User: The target is a lipoate--protein ligase from the TACK group of archaea, possibly just one domain, and the binder is a 71-residue minibinder.

Target sequence: MGRCLIRREKEVDVIVEVDSGVIKRVLIGGDFFAFPEGRIDELQFRLIGAHVEEVRRIAESVLRNCEIVGVEKSDIIEALEKASSDN

Starting binder: NRELSEEELRILETFRRNIKAVEESRKSRREKIKIIKAGYKQAARRAKRKGLNVEIVKEEMKEMIKEFMKQ

This is the structural model for those sequences.
Amino acid sequence: MGRCLIRREKEVDVIVEVDSGVIKRVLIGGDFFAFPEGRIDELQFRLIGAHVEEVRRIAESVLRNCEIVGVEKSDIIEALEKASSDN
Amino acid sequence: NRELSEEELRILETFRRNIKAVEESRKSRREKIKIIKAGYKQAARRAKRKGLNVEIVKEEMKEMIKEFMKQ
């Protein structure tokens, strides 16, 4: 049985479900622009099956060449880490 | 003049703010348009996920995009 934790920073909304330290489901949203289209979907896909300790590494890799407007990349990464650690 | 919910207003206010941030960037006009259109899709999807009136939010955001395109 997985746990669902909701983490919201200013303009970043994250839901993460973790089971035994492994991410089973992740939803990243918020009032920010991300370009190219689909990069956030790719991040969500890459996080499924990853260990919670890999979250920062994966997010930094996927977002390296992504344009984010309205928040900082670090805001997204911090939200993901906090939502993952509350499991 | 239709009254918008607090969540609808928050999405629209943030969309307007993000367009201004794109306008002030050093990107080409073509890149700015691509970024704003991607942002439109993302905001519309978020409105739908939250159960908001997506069509009203889209209409308001389209007006902001038209305003940007006049420049």

What is the site like?

Model: It is mostly strands and loops. Target Phe33, Phe35 and Val69 form a hydrophobic patch, with charged residues around it, including target Lys10, Glu11, Asp13, Asp31, Glu37, Asp41 and Glu67. The binder meets it with two helices and their connecting loop. All structures and binding outcomes here come from computation rather than measurement.

User: Binder Ile36, in the second helix, only grazes target Phe33. Is I36V favourable?

Model: It is predicted to be neutral, so the starting design remains the current lead. Valine grazes the same ring, suggesting that the missing methyl group contributes little.

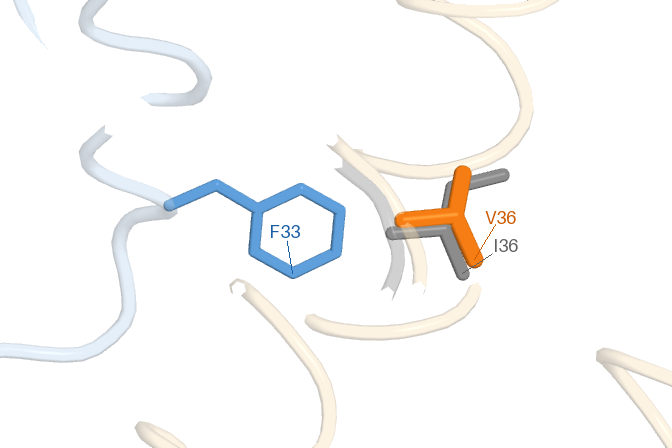
I36V beside target Phe33, with the old side chain gray, the new one orange and target residues blue. Only one of the repeated predictions is pictured each time, with dashes for its possible hydrogen bonds; some don't hold up in repeat predictions, and the text doesn't count them.

User: Binder Thr14, in the first helix, rests against target Asp31. What happens to binding with T14S?

Model: It is predicted to go up, and this variant becomes the current lead. Serine keeps the hydroxyl, sheds a methyl and still meets target Asp31, so the contacts leave the gain unexplained.

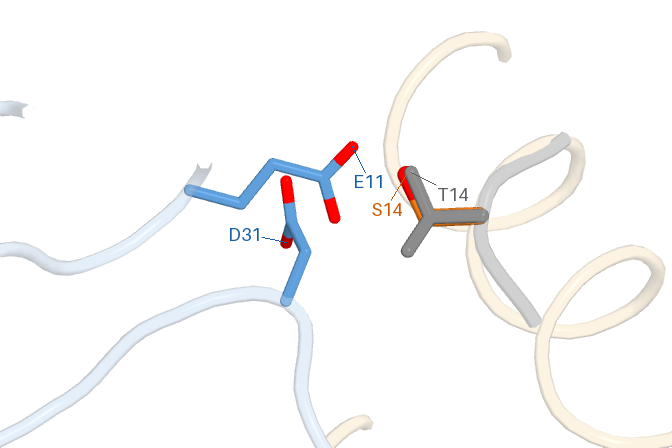
T14S with target Glu11 and Asp31.

User: In that helix, Arg17 brushes target Glu11 and Ala21 brushes target Val69. With R17E and A21E, does the binder hold on differently?

Model: Yes, it is expected to hold on better, and both join T14S in the current lead. Binder Glu17 forms a salt bridge with target Lys10, and binder Glu21 lies against target Val69. That lysine also gains contact with binder Ser14 and a hydrogen bond from binder Asn18, although binder Glu7 now sits near the like-charged target Glu11. Engaging the lysine plausibly helps, but neither replacement can be credited alone.

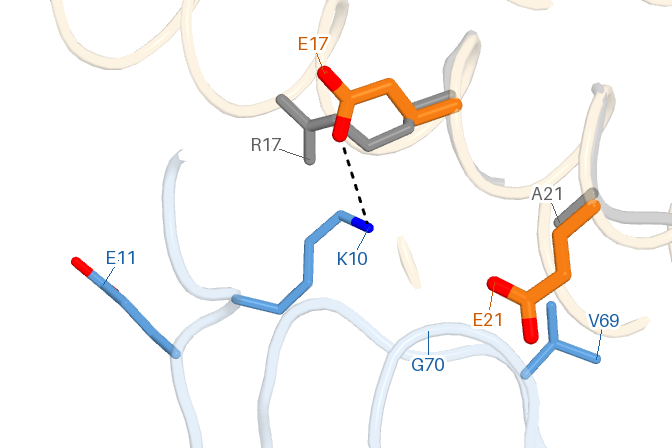
R17E and A21E with target Lys10, Glu11, Val69 and Gly70.

User: In the second helix, Glu31 has no lasting contact and Lys34 leans on target Phe35. Should E31K with K34E go into affinity maturation?

Model: They are optional, as predicted binding seems unaffected, and the current lead stays. Both new side chains touch target Phe35, perhaps through their methylene groups, which either charge can supply.

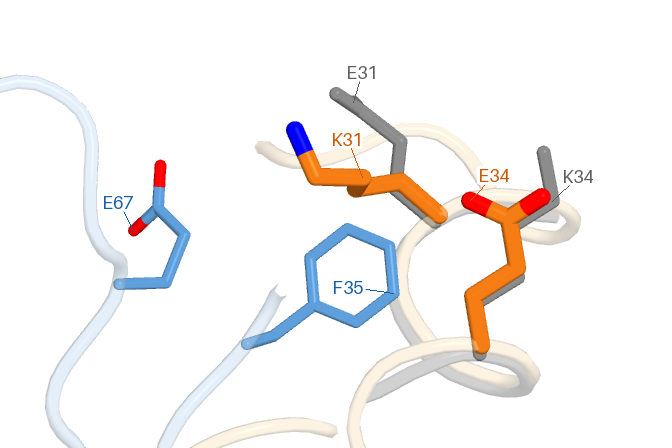
E31K and K34E with target Phe35 and Glu67.

User: First-helix Arg10 pairs with target Glu11 and Asp31. Second-helix Arg46 pairs with both, plus target Asp13. Would R10D with R46K bind more weakly than the current lead, or more strongly?

Model: Far more weakly, by prediction. Binder Asp10 pairs with target Arg8 instead. Binder Lys46 keeps the bridges to target Glu11 and Asp31 but merely touches target Asp13. Poorer charge matching with this acidic cluster is a likely cause, though the two effects cannot be separated.

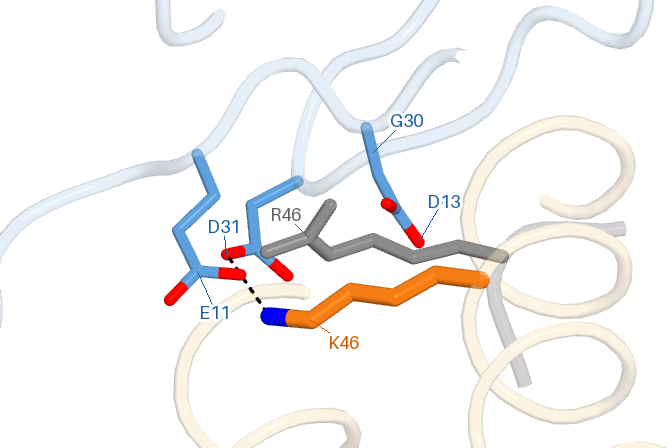
R46K with target Glu11, Asp13, Gly30 and Asp31, the old binder overlaid on the new pose.

User: Binder Arg45, in the second helix, forms a salt bridge with target Asp41. Is R45I a favourable change?

Model: No, it is predicted to be unfavourable. Isoleucine is short and uncharged and makes no lasting contact, so the lost bridge probably accounts for it.

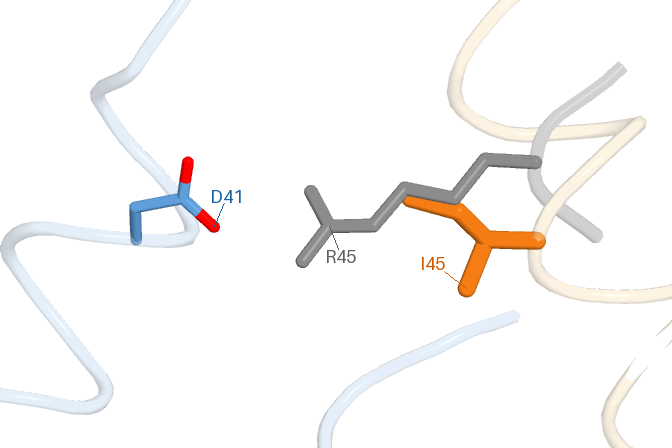
R45I with target Asp41.

User: First-helix Val22 sits against target Phe33 and Val69. What happens with V22I?

Model: Modelled binding stays put, and so does the current lead. Isoleucine meets the same pair, while binder Ile19 and Gln42 lose their packing against target Phe33. The extra bulk may simply redistribute contact.

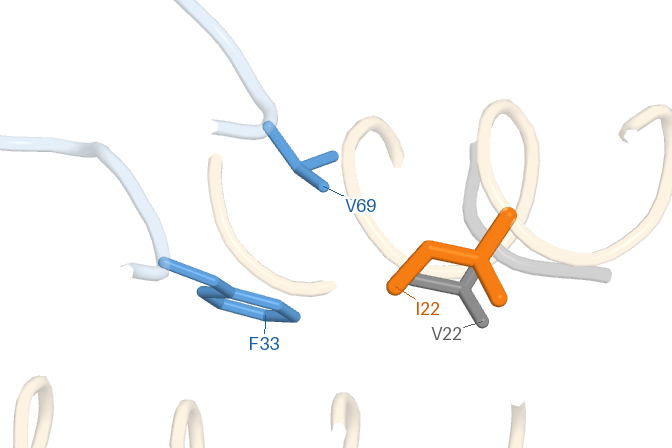
V22I with target Phe33 and Val69.

User: Second-helix Gly39 just skims target Phe33. Does G39A change the binder's hold?

Model: Yes, it is predicted to loosen. The binder adopts a different pose, with its Ala39 making no steady contact. There may be no room for even a methyl group in the original arrangement.

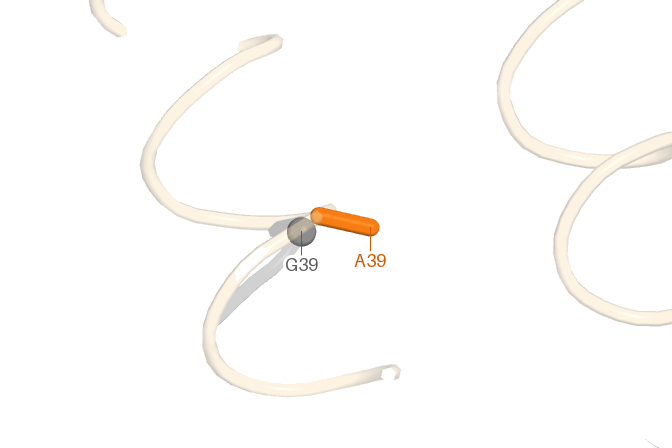
G39A, with the old binder overlaid on the new pose.

User: Returning to binder Arg45 and its bridge to target Asp41, should R45K go into maturation?

Model: It is optional, since computed binding seems unchanged, and the current lead keeps arginine. Lysine preserves the bridge. Set beside the isoleucine result, this suggests that a long, positive side chain is what matters here.

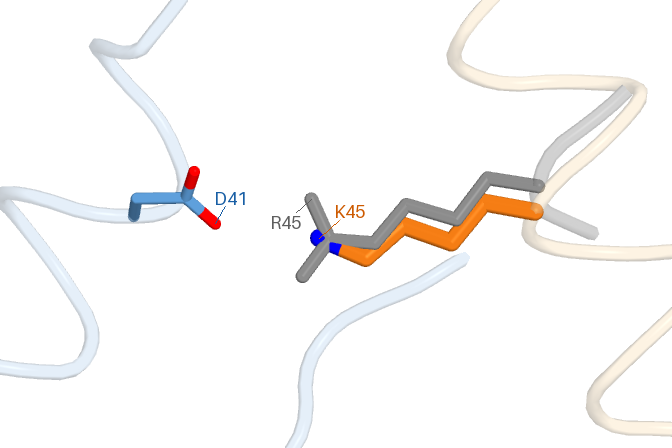
R45K with target Asp41.

User: First-helix Glu7 lies near target Glu11, and second-helix Ile35 contacts target Phe33 and Phe35. Would E7F with I35L be weaker or stronger?

Model: Weaker, according to the prediction. Binder Phe7 hardly reaches target Glu11, while binder Leu35 keeps both rings and adds target Val69. These contacts don't explain the decline, and either replacement could be responsible.

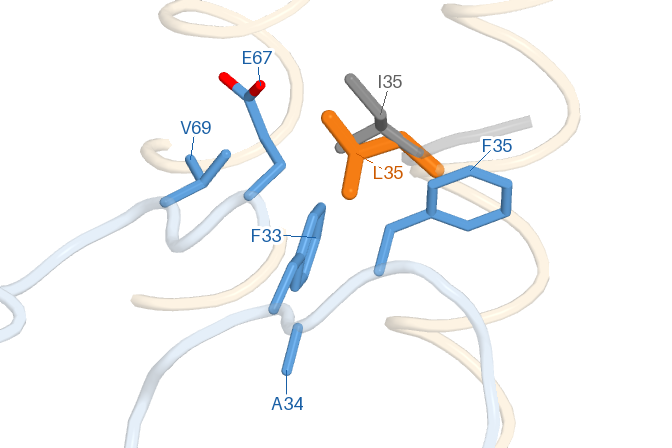
I35L with target Phe33, Ala34, Phe35, Glu67 and Val69.

User: In the first helix, Ile11 grazes target Asp31. Binder Asn18 hydrogen-bonds to target Lys10 and the backbone of target Asp31, and touches target Phe33 and Val69. Is I11K with N18Y favourable?

Model: No, it is predicted to be highly unfavourable. The pose changes, and neither new residue keeps a steady contact. Tyrosine may be too large for the asparagine's niche, but the lysine could contribute too.

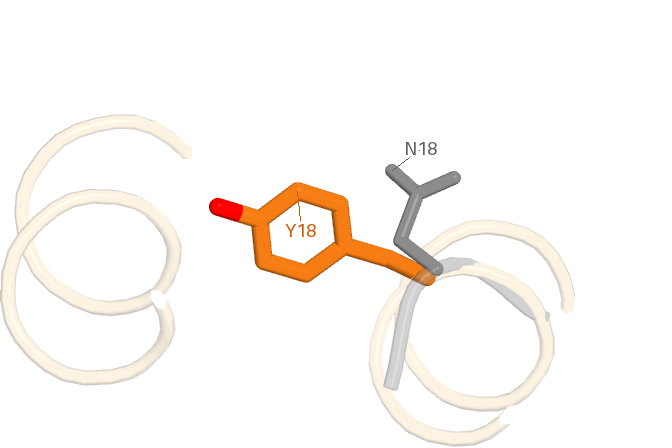
N18Y, with the old binder overlaid on the new pose.

User: Binder Arg46 bridges target Glu11, Asp13 and Asp31 while lying against target Gly30. What happens with R46M?

Model: Binding is expected to go down. Methionine retains the contact with target Gly30 but forms no salt bridges, which suggests that this position needs charge as well as length.

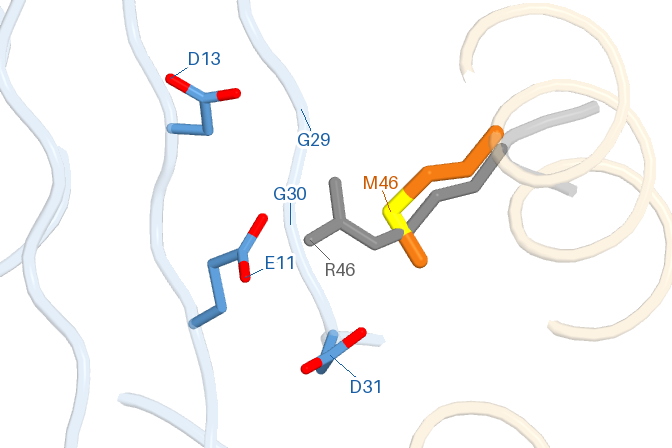
R46M with target Glu11, Asp13, Gly29, Gly30 and Asp31.

User: Binder Ile35 rests on target Phe33 and Phe35, and binder Gly39 skims the former. Does I35V with G39L alter the hold?

Model: Yes, the modelled hold weakens. The binder sits differently, with neither new residue steadily engaged. Crowding at position 39 would fit the alanine result, although the shorter valine may also cost packing.

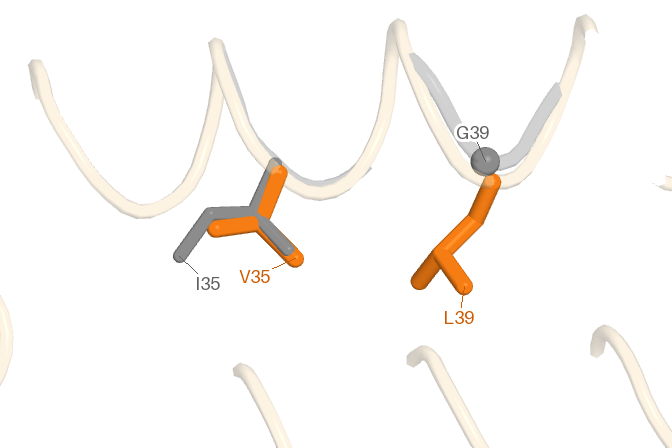
I35V and G39L, with the old binder overlaid on the new pose.

User: Binder Glu7 is close to target Glu11, and first-helix Ile19 presses on target Phe33. Should E7Y with I19F go into maturation?

Model: No, the pair seems to undermine predicted binding. Binder Tyr7 hydrogen-bonds to target Glu11, binder Arg10 bonds to the backbone of target Glu9, and binder Lys50 gains a bridge to target Asp13. However, binder Phe19 only grazes target Phe33. Lost hydrophobic packing may outweigh the polar gains, though neither replacement is tested alone.

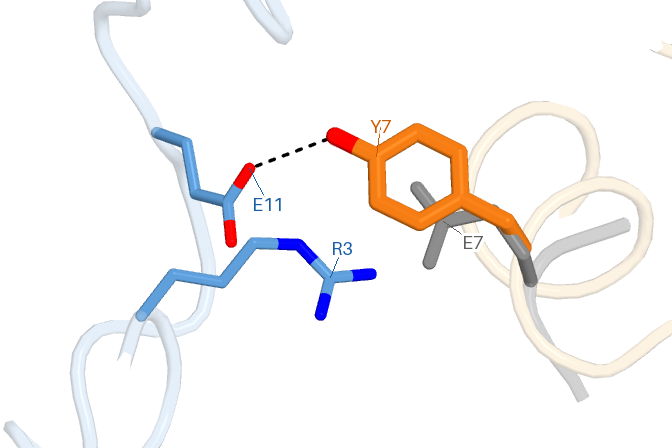
E7Y with target Arg3 and Glu11.

User: In the second helix, Lys34 leans on target Phe35 and Lys50 pairs with target Glu11. Would K34Q with K50L bind more weakly or more strongly?

Model: More weakly, the prediction says. Binder Gln34 still meets the ring, whereas binder Leu50 has no lasting contact. The missing salt bridge is a plausible cause, but this variant doesn't isolate it.

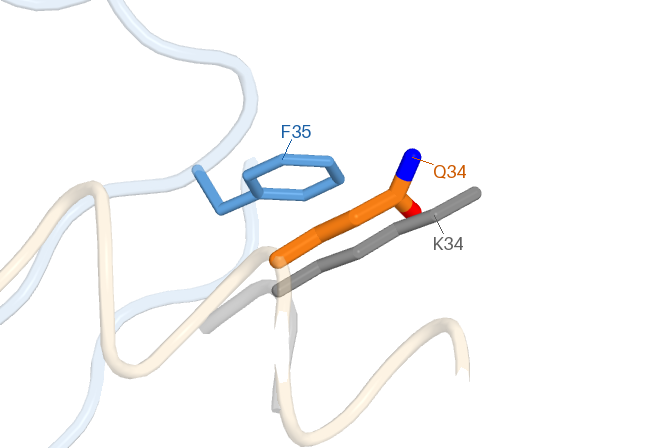
K34Q with target Phe35.

User: Binder Asn18 hydrogen-bonds to target Lys10 and Asp31 beside the hydrophobic patch. Is N18L alone favourable?

Model: No, the predicted loss is large. Leucine touches target Phe33, Phe35 and Val69, but its side chain cannot hydrogen-bond. The pose shifts, bringing binder Ser14 and Ala43 onto target Phe33 and binder Ala38 onto target Phe35, while binder Ser14 and Glu17 stop packing against target Lys10. The asparagine's hydrogen bonds probably position the helix in a way that extra hydrophobic contact cannot replace.

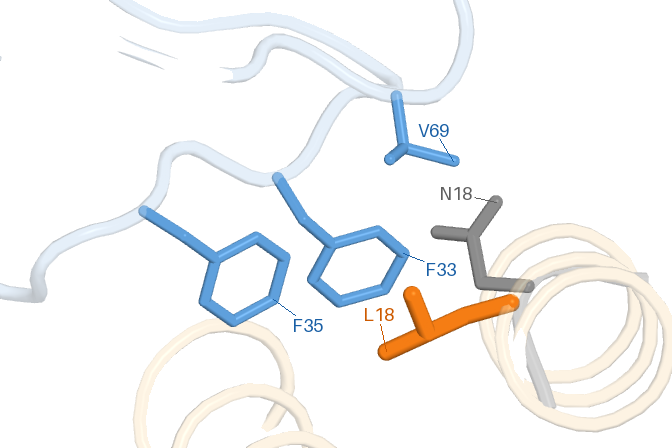
N18L with target Phe33, Phe35 and Val69, the old binder overlaid on the new pose.

User: What happens when N18L is combined with I35L, which replaces the isoleucine lying on target Phe33 and Phe35?

Model: Predicted binding falls far below that of the current lead. The pose shifts again, with binder Leu18 on the hydrophobic patch and the hydrogen bonds gone. Binder Leu35 meets only target Phe35, and binder Ile19 loses target Phe33. Since N18L alone causes a large predicted loss, it probably dominates here.

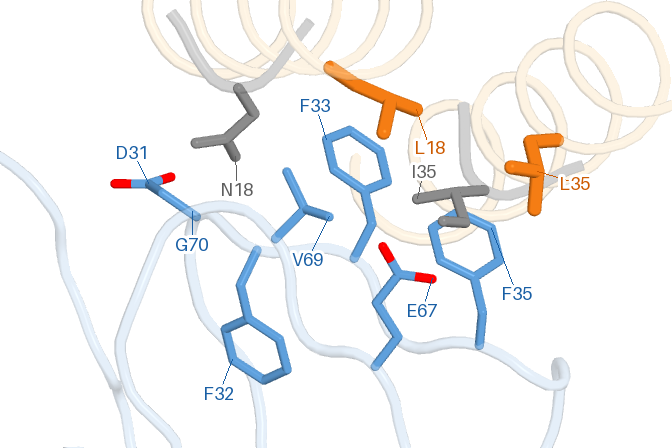
N18L and I35L with target residues including Asp31, Phe33, Phe35 and Val69.

User: Second-helix Lys41 forms a salt bridge with target Glu37. Should K41R go into maturation?

Model: It is optional, with modelled binding about equal, so the current lead stands. Arginine keeps the bridge, while binder Arg45 switches from target Asp41 to target Glu37, apparently an even trade.

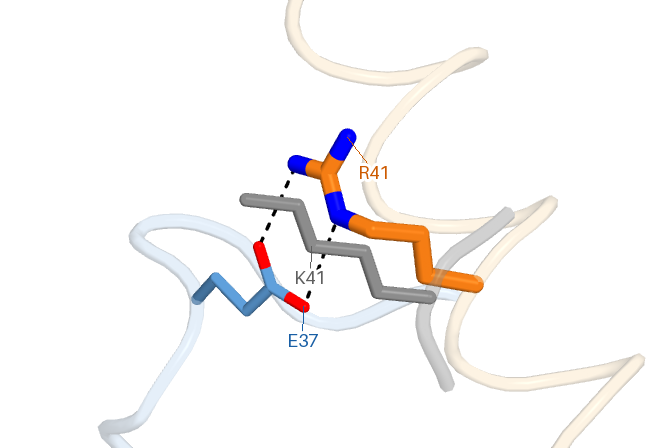
K41R with target Glu37.

User: Second-helix Ala38 lightly touches target Ala34, Phe35 and Glu37. Does A38G belong in the maturation round?

Model: No, it is expected to undermine binding. Glycine makes no steady contact, and binder Gln42 loses its packing against target Ala34. The methyl may fill a small gap, or glycine may make the helix less stable.

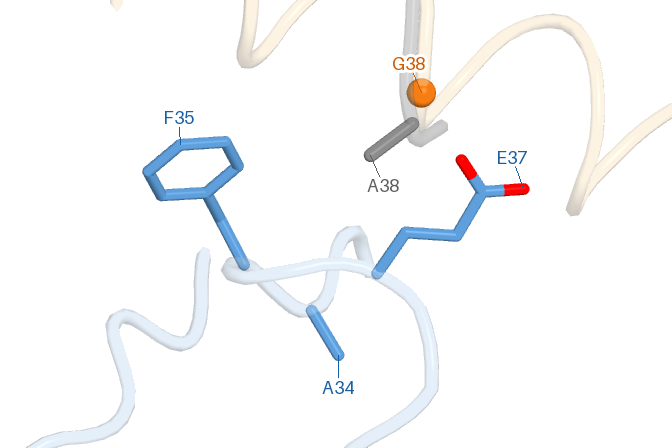
A38G with target Ala34, Phe35 and Glu37.

User: Which design is best overall?

Model: The one carrying T14S, R17E and A21E. It is predicted to bind far better than the start, and its interface is modelled with confidence.

Final binder: NRELSEEELRILESFRENIKEVEESRKSRREKIKIIKAGYKQAARRAKRKGLNVEIVKEEMKEMIKEFMKQ

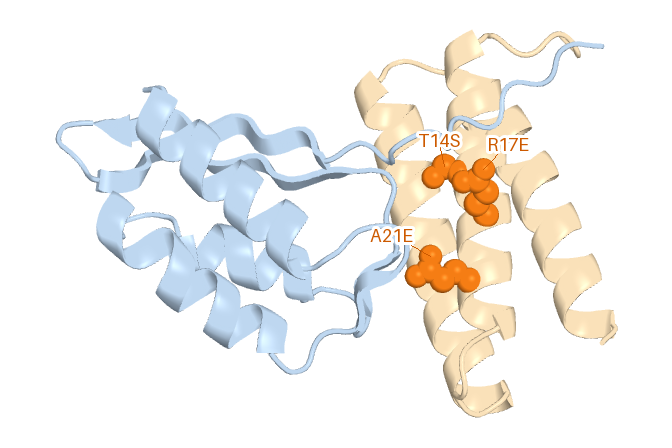
The final complex, with the target pale blue, the binder pale orange and side chains that differ from the start as orange spheres.

User: What does this target want from a binder?

Model: The predictions favour a hydrophobic centre held in place by polar contacts. Binder Phe15, Ile19, Val22 and Ile35 cover the patch of target Phe33, Phe35 and Val69, with isoleucine tolerated at 22. Binder Asn18 and Gln42 hydrogen-bond to the target's backbone. Small binder residues are preferred nearby: serine at 14, alanine at 38 and glycine at 39.

Around that centre, they favour matched charges. Binder Arg10, Arg46 and Lys50 face the cluster of target Glu11, Asp13 and Asp31, and binder Lys27 pairs with target Glu67. Either lysine or arginine serves at binder positions 41 and 45, facing target Glu37 and Asp41. Binder Glu17 and Glu21 are favoured together, meeting target Lys10 and Val69 respectively.

The predictions argue against trading salt bridges for hydrophobic side chains, enlarging binder Gly39, trimming binder Ala38 and, above all, giving up the hydrogen bonds of binder Asn18.